# Mutations in a minibinder against bacterial inorganic diphosphatase

Target, a bacterial inorganic diphosphatase: MIKVFIQDEAGSYDRNLHNEKTLEYKSTFRISRPYPYPYGFIIGTSAEDKDNVDCYVITNERLKTGTIVECEPIGLLEQVEDGEVDHKILAVIPGEDSELGEGLLEVFRDFISHVLGKRASVGRLLPREAALRHIQAFRDA

Starting minibinder: QSFEEQVREIMRAMRRNPGNASELAQELFEAYQAARREQEEEEQSEEEREEMAALLMQAMFDMFKAADDDEEQAPEIQDFMDQVMRLQ

Computed backbone of the complex, before any changes:
Amino acid sequence: MIKVFIQDEAGSYDRNLHNEKTLEYKSTFRISRPYPYPYGFIIGTSAEDKDNVDCYVITNERLKTGTIVECEPIGLLEQVEDGEVDHKILAVIPGEDSELGEGLLEVFRDFISHVLGKRASVGRLLPREAALRHIQAFRDA
Amino acid sequence: QSFEEQVREIMRAMRRNPGNASELAQELFEAYQAARREQEEEEQSEEEREEMAALLMQAMFDMFKAADDDEEQAPEIQDFMDQVMRLQ
Repeated sequence: MIKVFIQDEAGSYDRNLHNEKTLEYKSTFRISRPYPYPYGFIIGTSAEDKDNVDCYVITNERLKTGTIVECEPIGLLEQVEDGEVDHKILAVIPGEDSELGEGLLEVFRDFISHVLGKRASVGRLLPREAALRHIQAFRDA
Repeated sequence: QSFEEQVREIMRAMRRNPGNASELAQELFEAYQAARREQEEEEQSEEEREEMAALLMQAMFDMFKAADDDEEQAPEIQDFMDQVMRLQ
């Protein structure tokens, strides 16, 4: 189980910035495509003053910005952004399920390519074990 | 070199040295102004202009985030974002 702070709501064109230690809202910026799923960061994964690990919550539930949701990691979306590894965790709400298939991958490719263009490349969907290793690598000391 | 390619290179430079975020934001804004002047000469569509502005603003926001709470850099990057919005 992980705790995800929801920054950005599914269907929204708003990208929110929060102080990732205090959770205080800082600012909002418009993006060119709506978020396909709720998006935020995993609390307690900001080792060495880095930003926390980002996470999409694959759900049809309306998750509001500023809430903390307990989630189950199910996979890792491979992403390189601006020449650096920037993988995202995929998670579900407990009791829900989702397939990590080509349909889901194409949703993310479409979203990310329109928002970031040539700055980002999207690779594969990796299984839960890869997600857990990635989270552990960035856990706070 | 297209504007999108310039944005990519500037953002890669920012990732390697985030301490230069405000200087790189200035470079990005100057690249945007140059690309916008070329767009006007080529009579490109409003959609292409909006896409260029969106790409710029996304990059500026990421630089703003990378500046963290740096009291000198963050306000400068915000000023560039405000200037872009006024050009729209």

All structures and outcomes here are predictions drawn from modelled interfaces, not measurements.

## R8→D

R8→D is predicted to destabilize the complex severely, so the starting design remains the parent, the design on which the next mutation is made. Binder R8, in helix 1, lies against target K118, and the mutant has no reliable modelled pose. An acid might seem a good partner for lysine, but aspartate is probably too short to replace the packing of arginine's long chain.

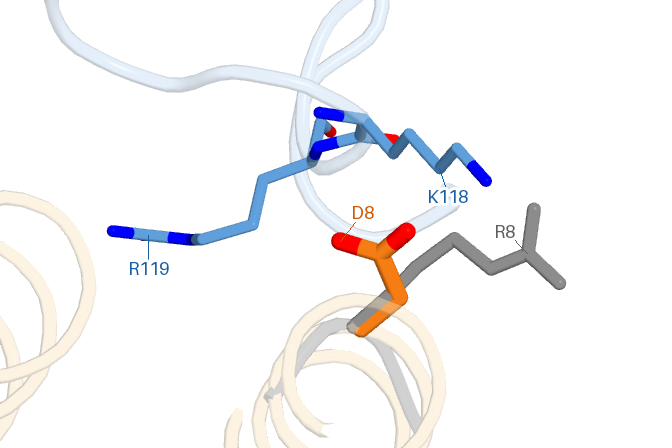
R8→D overlaid on the parent's pose, with the old side chain in gray, the new one in orange, and target K118 and R119 in blue. Each close-up shows one of several predicted models, with close polar atoms joined by dashes; the text counts only contacts that most of the models share.

## M11→N

The M11→N mutant is far less likely to bind, by the model, and is set aside. In the parent, M11 reaches from helix 1 to target D82 and R119. With asparagine, the binder cannot be placed with confidence. A short, polar amide is presumably a poor substitute for a flexible, nonpolar chain that can lie along these charged residues.

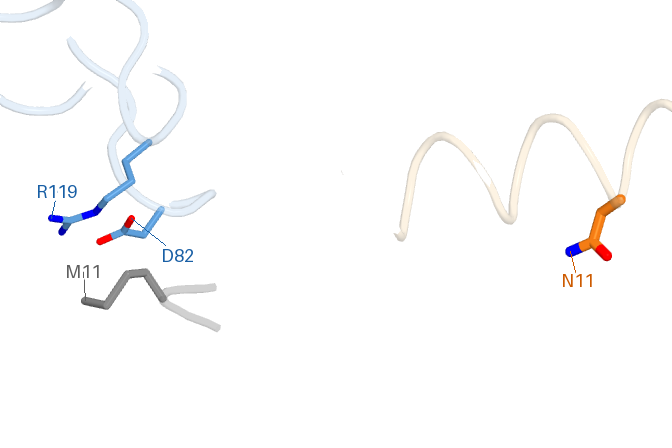
M11→N superimposed on the parent's pose, beside target D82 and R119.

## R12→H

R12→H leaves predicted binding about the same and is not carried forward. The arginine in helix 1 rests against target D82, while histidine keeps that contact and also touches target G83. R12 makes no salt bridge here, which may explain why its charge can go at little cost.

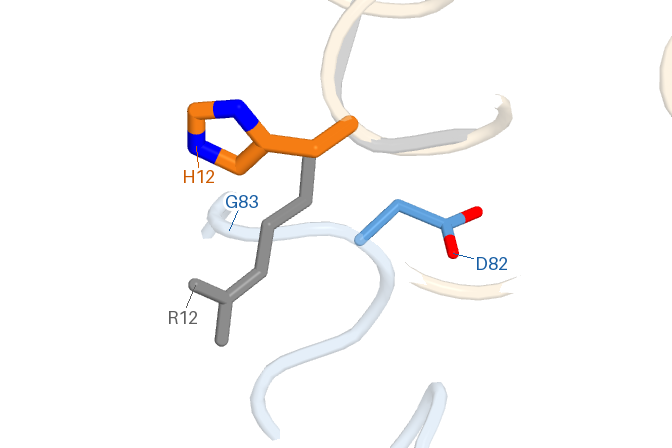
R12→H with target D82 and G83.

## R15→L

R15→L is predicted to weaken binding, and the parent stays. Binder R15, in helix 1, forms salt bridges with target E81 and D82. Leucine preserves the packing against target D82 and E84 and removes a like charge near target R119, but cannot make those bridges.

Elsewhere, binder R8 and L55 gain contacts with target R119 and L116 respectively, while binder E4 loses its hydrogen bond to the target K118 backbone. The lost polar interactions appear to outweigh the added packing.

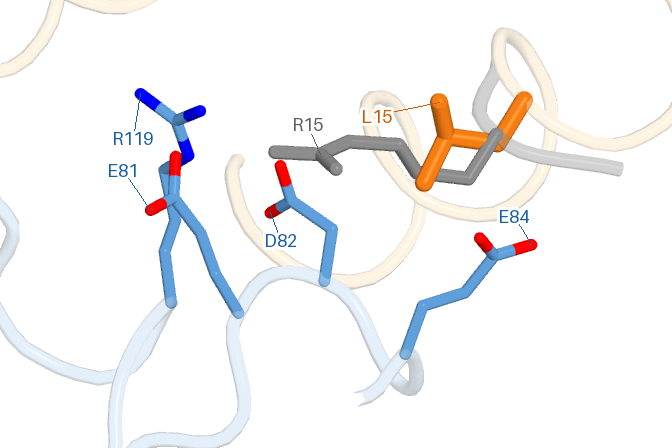
R15→L among target E81, D82, E84 and R119.

## Q58→R

Q58→R is expected to hurt badly and is dropped. The parent's Q58, in helix 3, sits against a hydrophobic patch formed by target F29, V115 and L116. The model finds no dependable arrangement for the mutant. Arginine would bring a positive charge onto this nonpolar surface, near target R15 and R119, so both charge burial and repulsion are plausible causes.

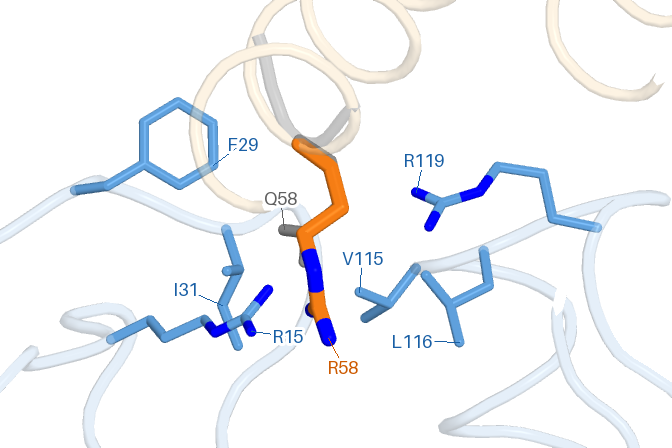
Q58→R overlaid on the parent's pose, with target R15, F29, I31, V115, L116 and R119.

## M11→F

With M11→F, predicted binding weakens sharply, so methionine stays. Its contacts with target D82 and R119 give way to an uncertain placement of the whole binder. Since both asparagine and phenylalanine fare poorly, hydrophobicity alone seems insufficient. The site may need methionine's slender, flexible shape, which a rigid ring cannot copy.

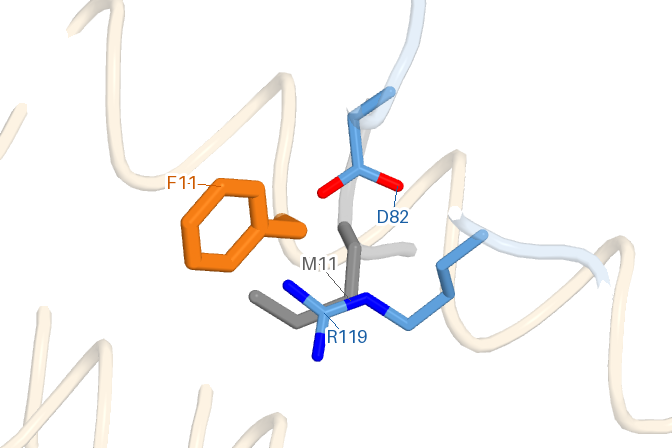
M11→F next to target D82 and R119.

## R8→E

The R8→E mutant is less likely to bind than the parent, by the model, and is not kept. Glutamate still lies against target K118, but neighbouring binder E5 loses its salt bridge to that lysine. The penalty is milder than with aspartate, suggesting that a longer chain preserves useful packing, although an added acid may disturb the existing charge pairing.

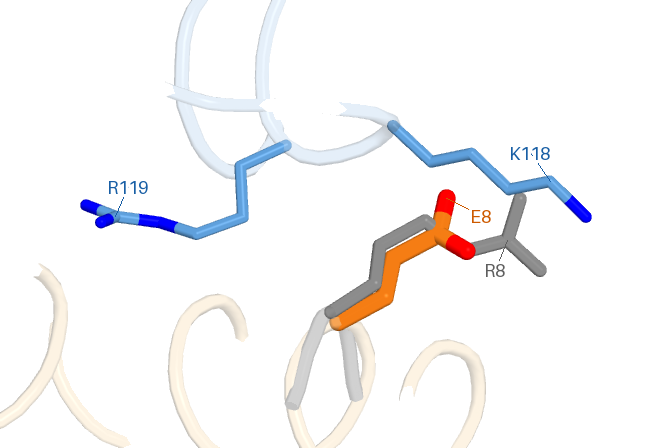
R8→E beside target K118 and R119.

## E4→R

E4→R is predicted to destabilize the complex greatly and is discarded. Near the start of helix 1, binder E4 touches target K118 and hydrogen-bonds to its backbone. The mutant yields no trustworthy pose. Arginine cannot accept a hydrogen bond as a carboxylate does, and its charge probably clashes with that of the lysine.

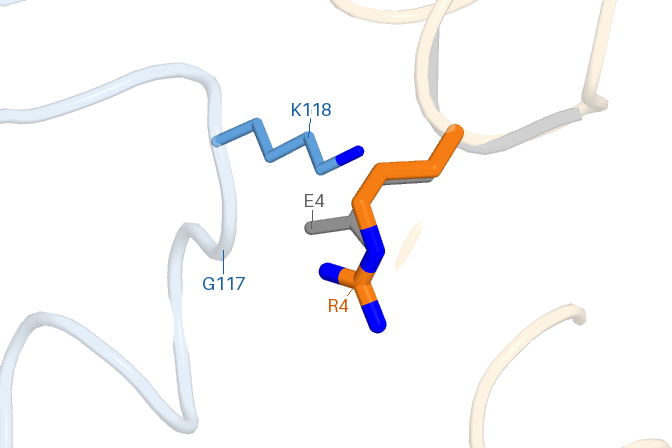
E4→R placed on the parent's pose, near target G117 and K118.

## F61→K

A large loss of binding is predicted for F61→K, leaving the parent unchanged. The ring of binder F61, in helix 3, contacts target R15, L17 and F29, whereas the lysine mutant has no well-defined position on the target. Lysine lacks the broad nonpolar face that suits leucine and phenylalanine, and target R15 may also repel it.

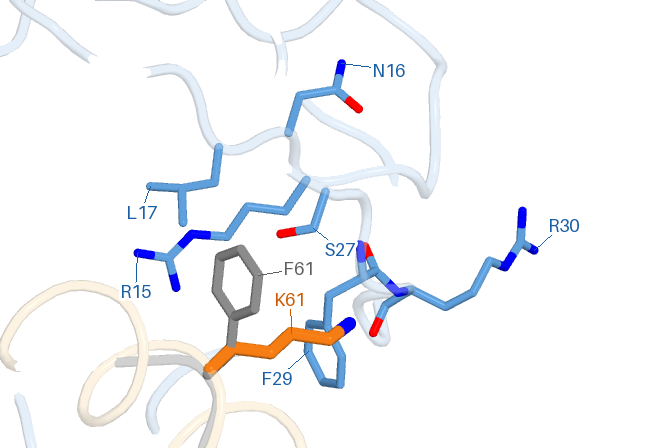
F61→K overlaid on the parent's pose, with target R15, N16, L17, S27, F29 and R30.

## V7→A

V7→A makes the design much less likely to bind, by the model, and valine is retained. Binder V7, in helix 1, leans on target R119. Trimming it to alanine leaves the bound arrangement unresolved. The valine's branched side chain may support the target arginine, which also meets binder M11 and forms a salt bridge with binder D62.

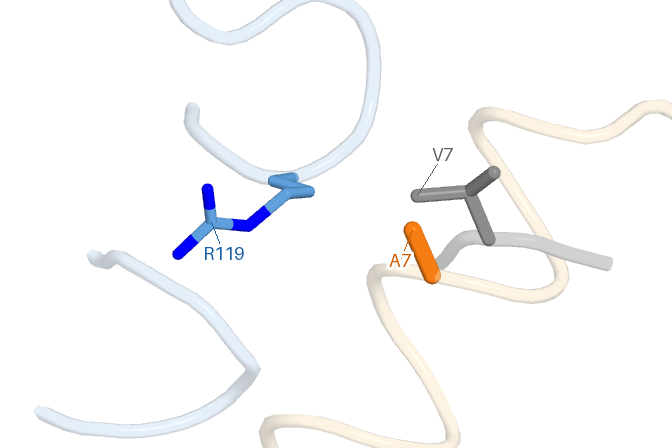
V7→A facing target R119.

## E4→D

E4→D is predicted to strengthen binding, and this mutant becomes the parent. Aspartate keeps glutamate's contact with target K118, including the backbone hydrogen bond, and adds packing against target G117. New packing also appears between binder E5 and target K118, binder R8 and target R119, and binder L55 and target L116, while binder F64 leaves target L17.

The shorter acid may let helix 1 settle closer to this target loop. Together with the arginine result, this suggests that position 4 needs a hydrogen-bond acceptor, preferably a compact one.

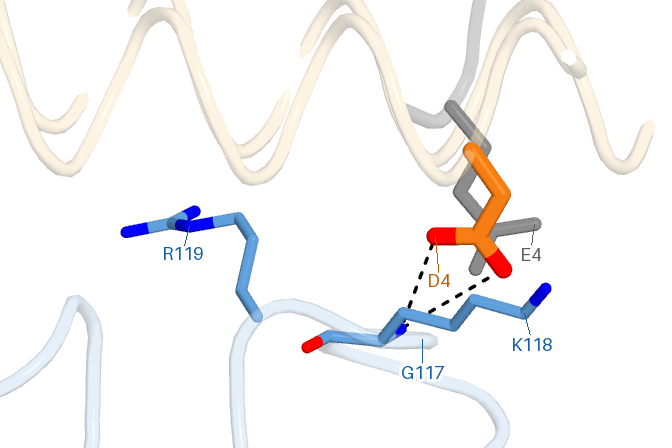
E4→D with target G117, K118 and R119.

## M57→L

M57→L is expected neither to help nor to hurt, and is not adopted. In the current parent, M57 in helix 3 has no consistent contact with the target. Leucine does reach target F29, but an extra hydrophobic contact at this spot apparently adds little.

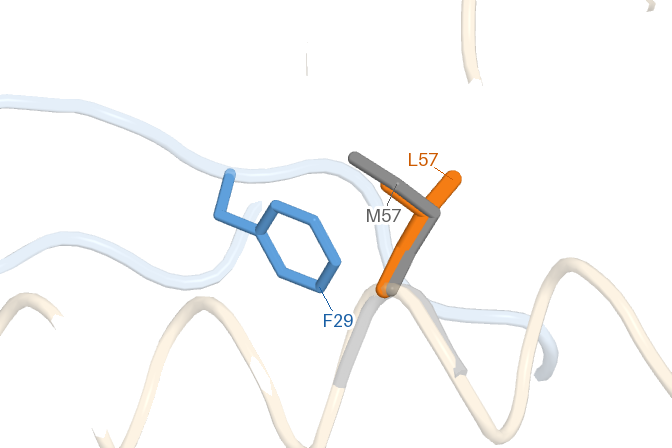
M57→L beside target F29.

## F61→E

F61→E is predicted to weaken binding drastically, so phenylalanine stays. In this parent the ring lies against target L17 and F29. Glutamate keeps the L17 contact and forms a salt bridge with target R15, but loses F29. Binder Q58 also loses target F29, which binder F64 and M81 now touch.

With either charge predicted to do badly at position 61, nonpolar packing looks like the main requirement, and a new salt bridge does not make up for it.

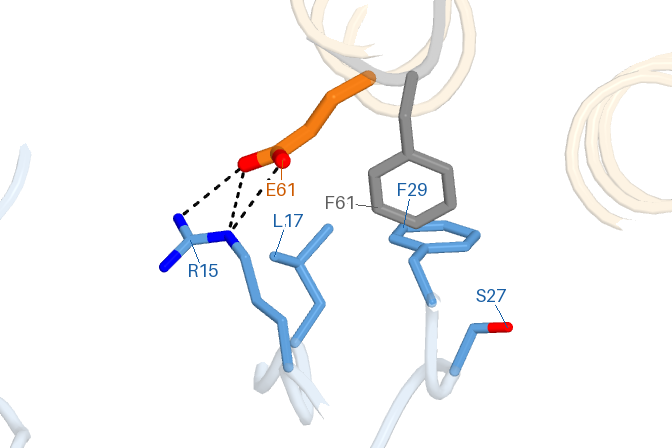
F61→E among target R15, L17, S27 and F29.

## Q58→F

The Q58→F mutant is more likely to bind, by the model, and becomes the parent, with E4→D retained. Glutamine touches target F29, V115 and L116. Phenylalanine keeps V115 and L116 and trades F29 for target R15 and I31. An aromatic ring probably covers this largely hydrophobic patch better than an amide does, without the charge that arginine brings.

Salt bridges shift as well: binder K65 gains one with target E20, and binder R15 loses one with target E84.

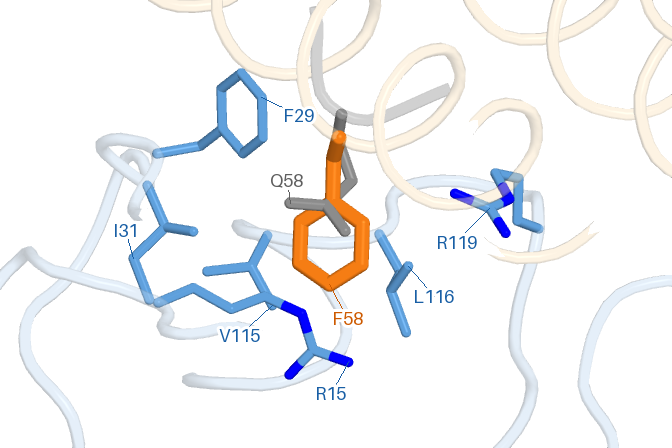
Q58→F with target R15, F29, I31, V115, L116 and R119.

## E51→D

Predicted stability is essentially unchanged by E51→D, and the parent keeps glutamate. Either acid at this helix 3 position forms a salt bridge with target R33. The long arginine, on a target loop, can presumably adjust to either length.

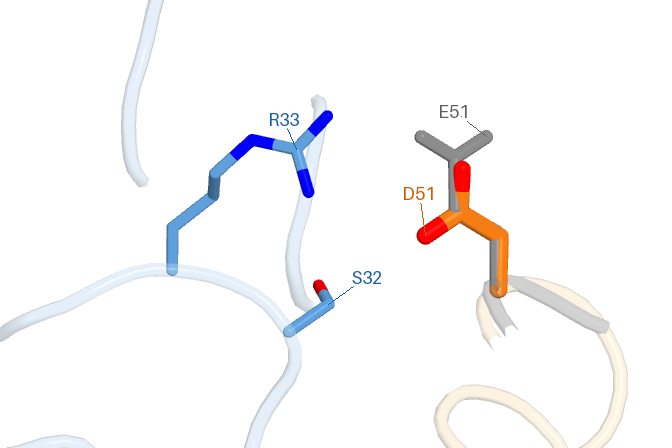
E51→D near target S32 and R33.

## S2→D

The S2→D mutant is about as likely to bind as the parent, by the model, and is not carried forward. Binder S2, in the loop before helix 1, only grazes target K118, while aspartate forms a salt bridge with it. That lysine already has binder D4 and E5 nearby, so another acid may have little to offer.

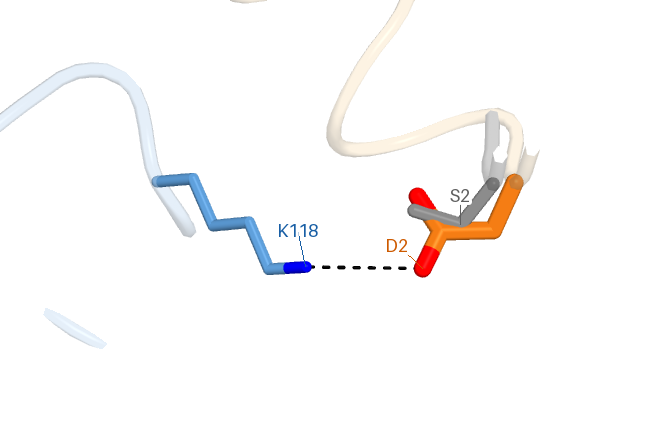
S2→D beside target K118.

## F58→E

F58→E is expected to hurt, and the parent keeps its ring. Glutamate still contacts target R15, V115 and L116 and adds a salt bridge to that arginine, but it no longer reaches target I31. As with arginine at this position, the likely cost is a charge placed against nonpolar side chains, here only partly repaid by the ion pair.

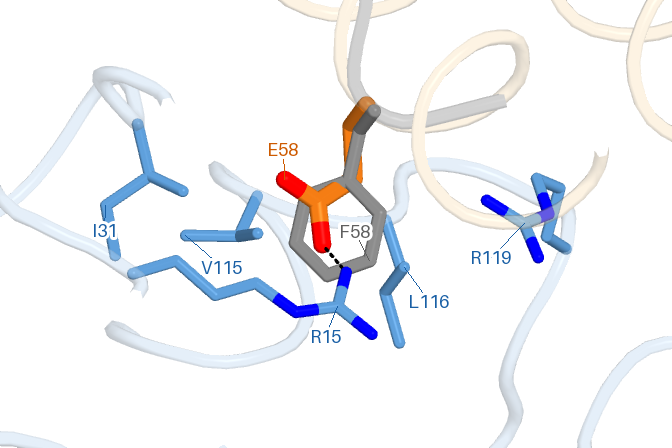
F58→E among target R15, I31, V115, L116 and R119.

## A54→T

A54→T is predicted to stabilize the complex and is kept. Binder A54, in helix 3, touches only target S32. Threonine hydrogen-bonds to the backbone of that serine and fits against target I31 and V115. Its hydroxyl and methyl groups seem well matched to a site where exposed backbone adjoins hydrophobic side chains. The predicted gain comes despite the loss of the salt bridge between binder R15 and target E81.

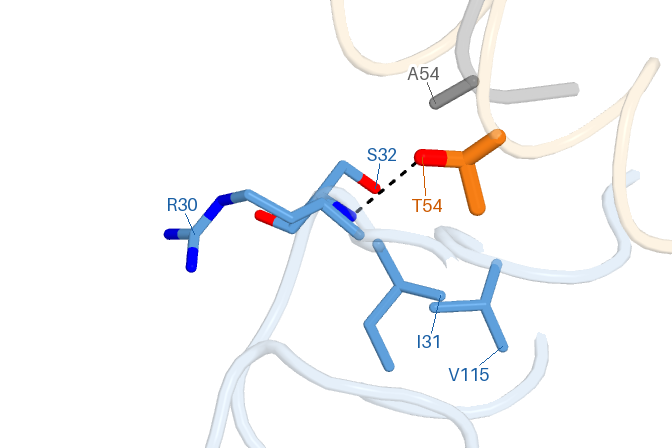
A54→T with target R30, I31, S32 and V115.

## E4→D/A54→T/Q58→F

The best design overall carries E4→D/A54→T/Q58→F and is predicted to bind far more strongly than the starting design.

Final sequence: QSFDEQVREIMRAMRRNPGNASELAQELFEAYQAARREQEEEEQSEEEREEMATLLMFAMFDMFKAADDDEEQAPEIQDFMDQVMRLQ

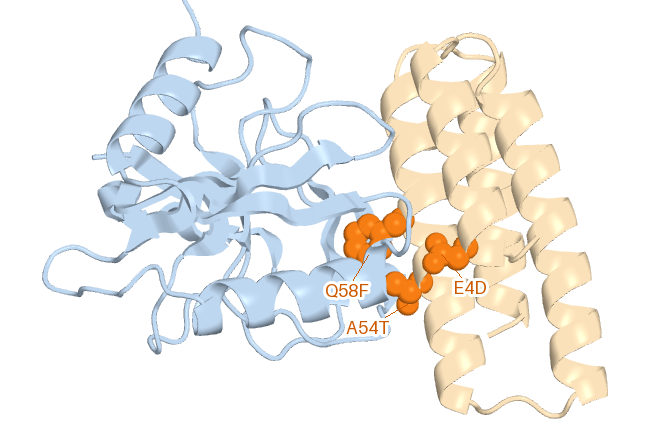
The whole final complex, with the target in pale blue, the binder in pale orange and the side chains of E4→D/A54→T/Q58→F as orange spheres.

## What the predictions favor

Along binder helix 1, the predictions favor a close fit to the target loop from G117 to R119. That means a short acid at position 4 to hydrogen-bond with the backbone, valine's bulk at 7, a long side chain such as arginine at 8, and flexible methionine at 11. Arginine at binder position 15 complements the target's acidic stretch around D82.

Along helix 3, they favor aromatic rings at 58 and 61 to cover target L17, F29, I31, V115 and L116, and threonine at 54 to combine packing with a hydrogen bond to the target S32 backbone. Binder positions 2, 12, 51 and 57 tolerate the mutations tried, without predicted benefit.

By the model, the changes to avoid are charges at binder positions 58 and 61, a positive charge at 4, acids at 8, a smaller side chain at 7, a short polar or rigid aromatic one at 11, and loss of the charge at 15. On this target, the predictions favor well-fitted packing and backbone hydrogen bonds over additional salt bridges.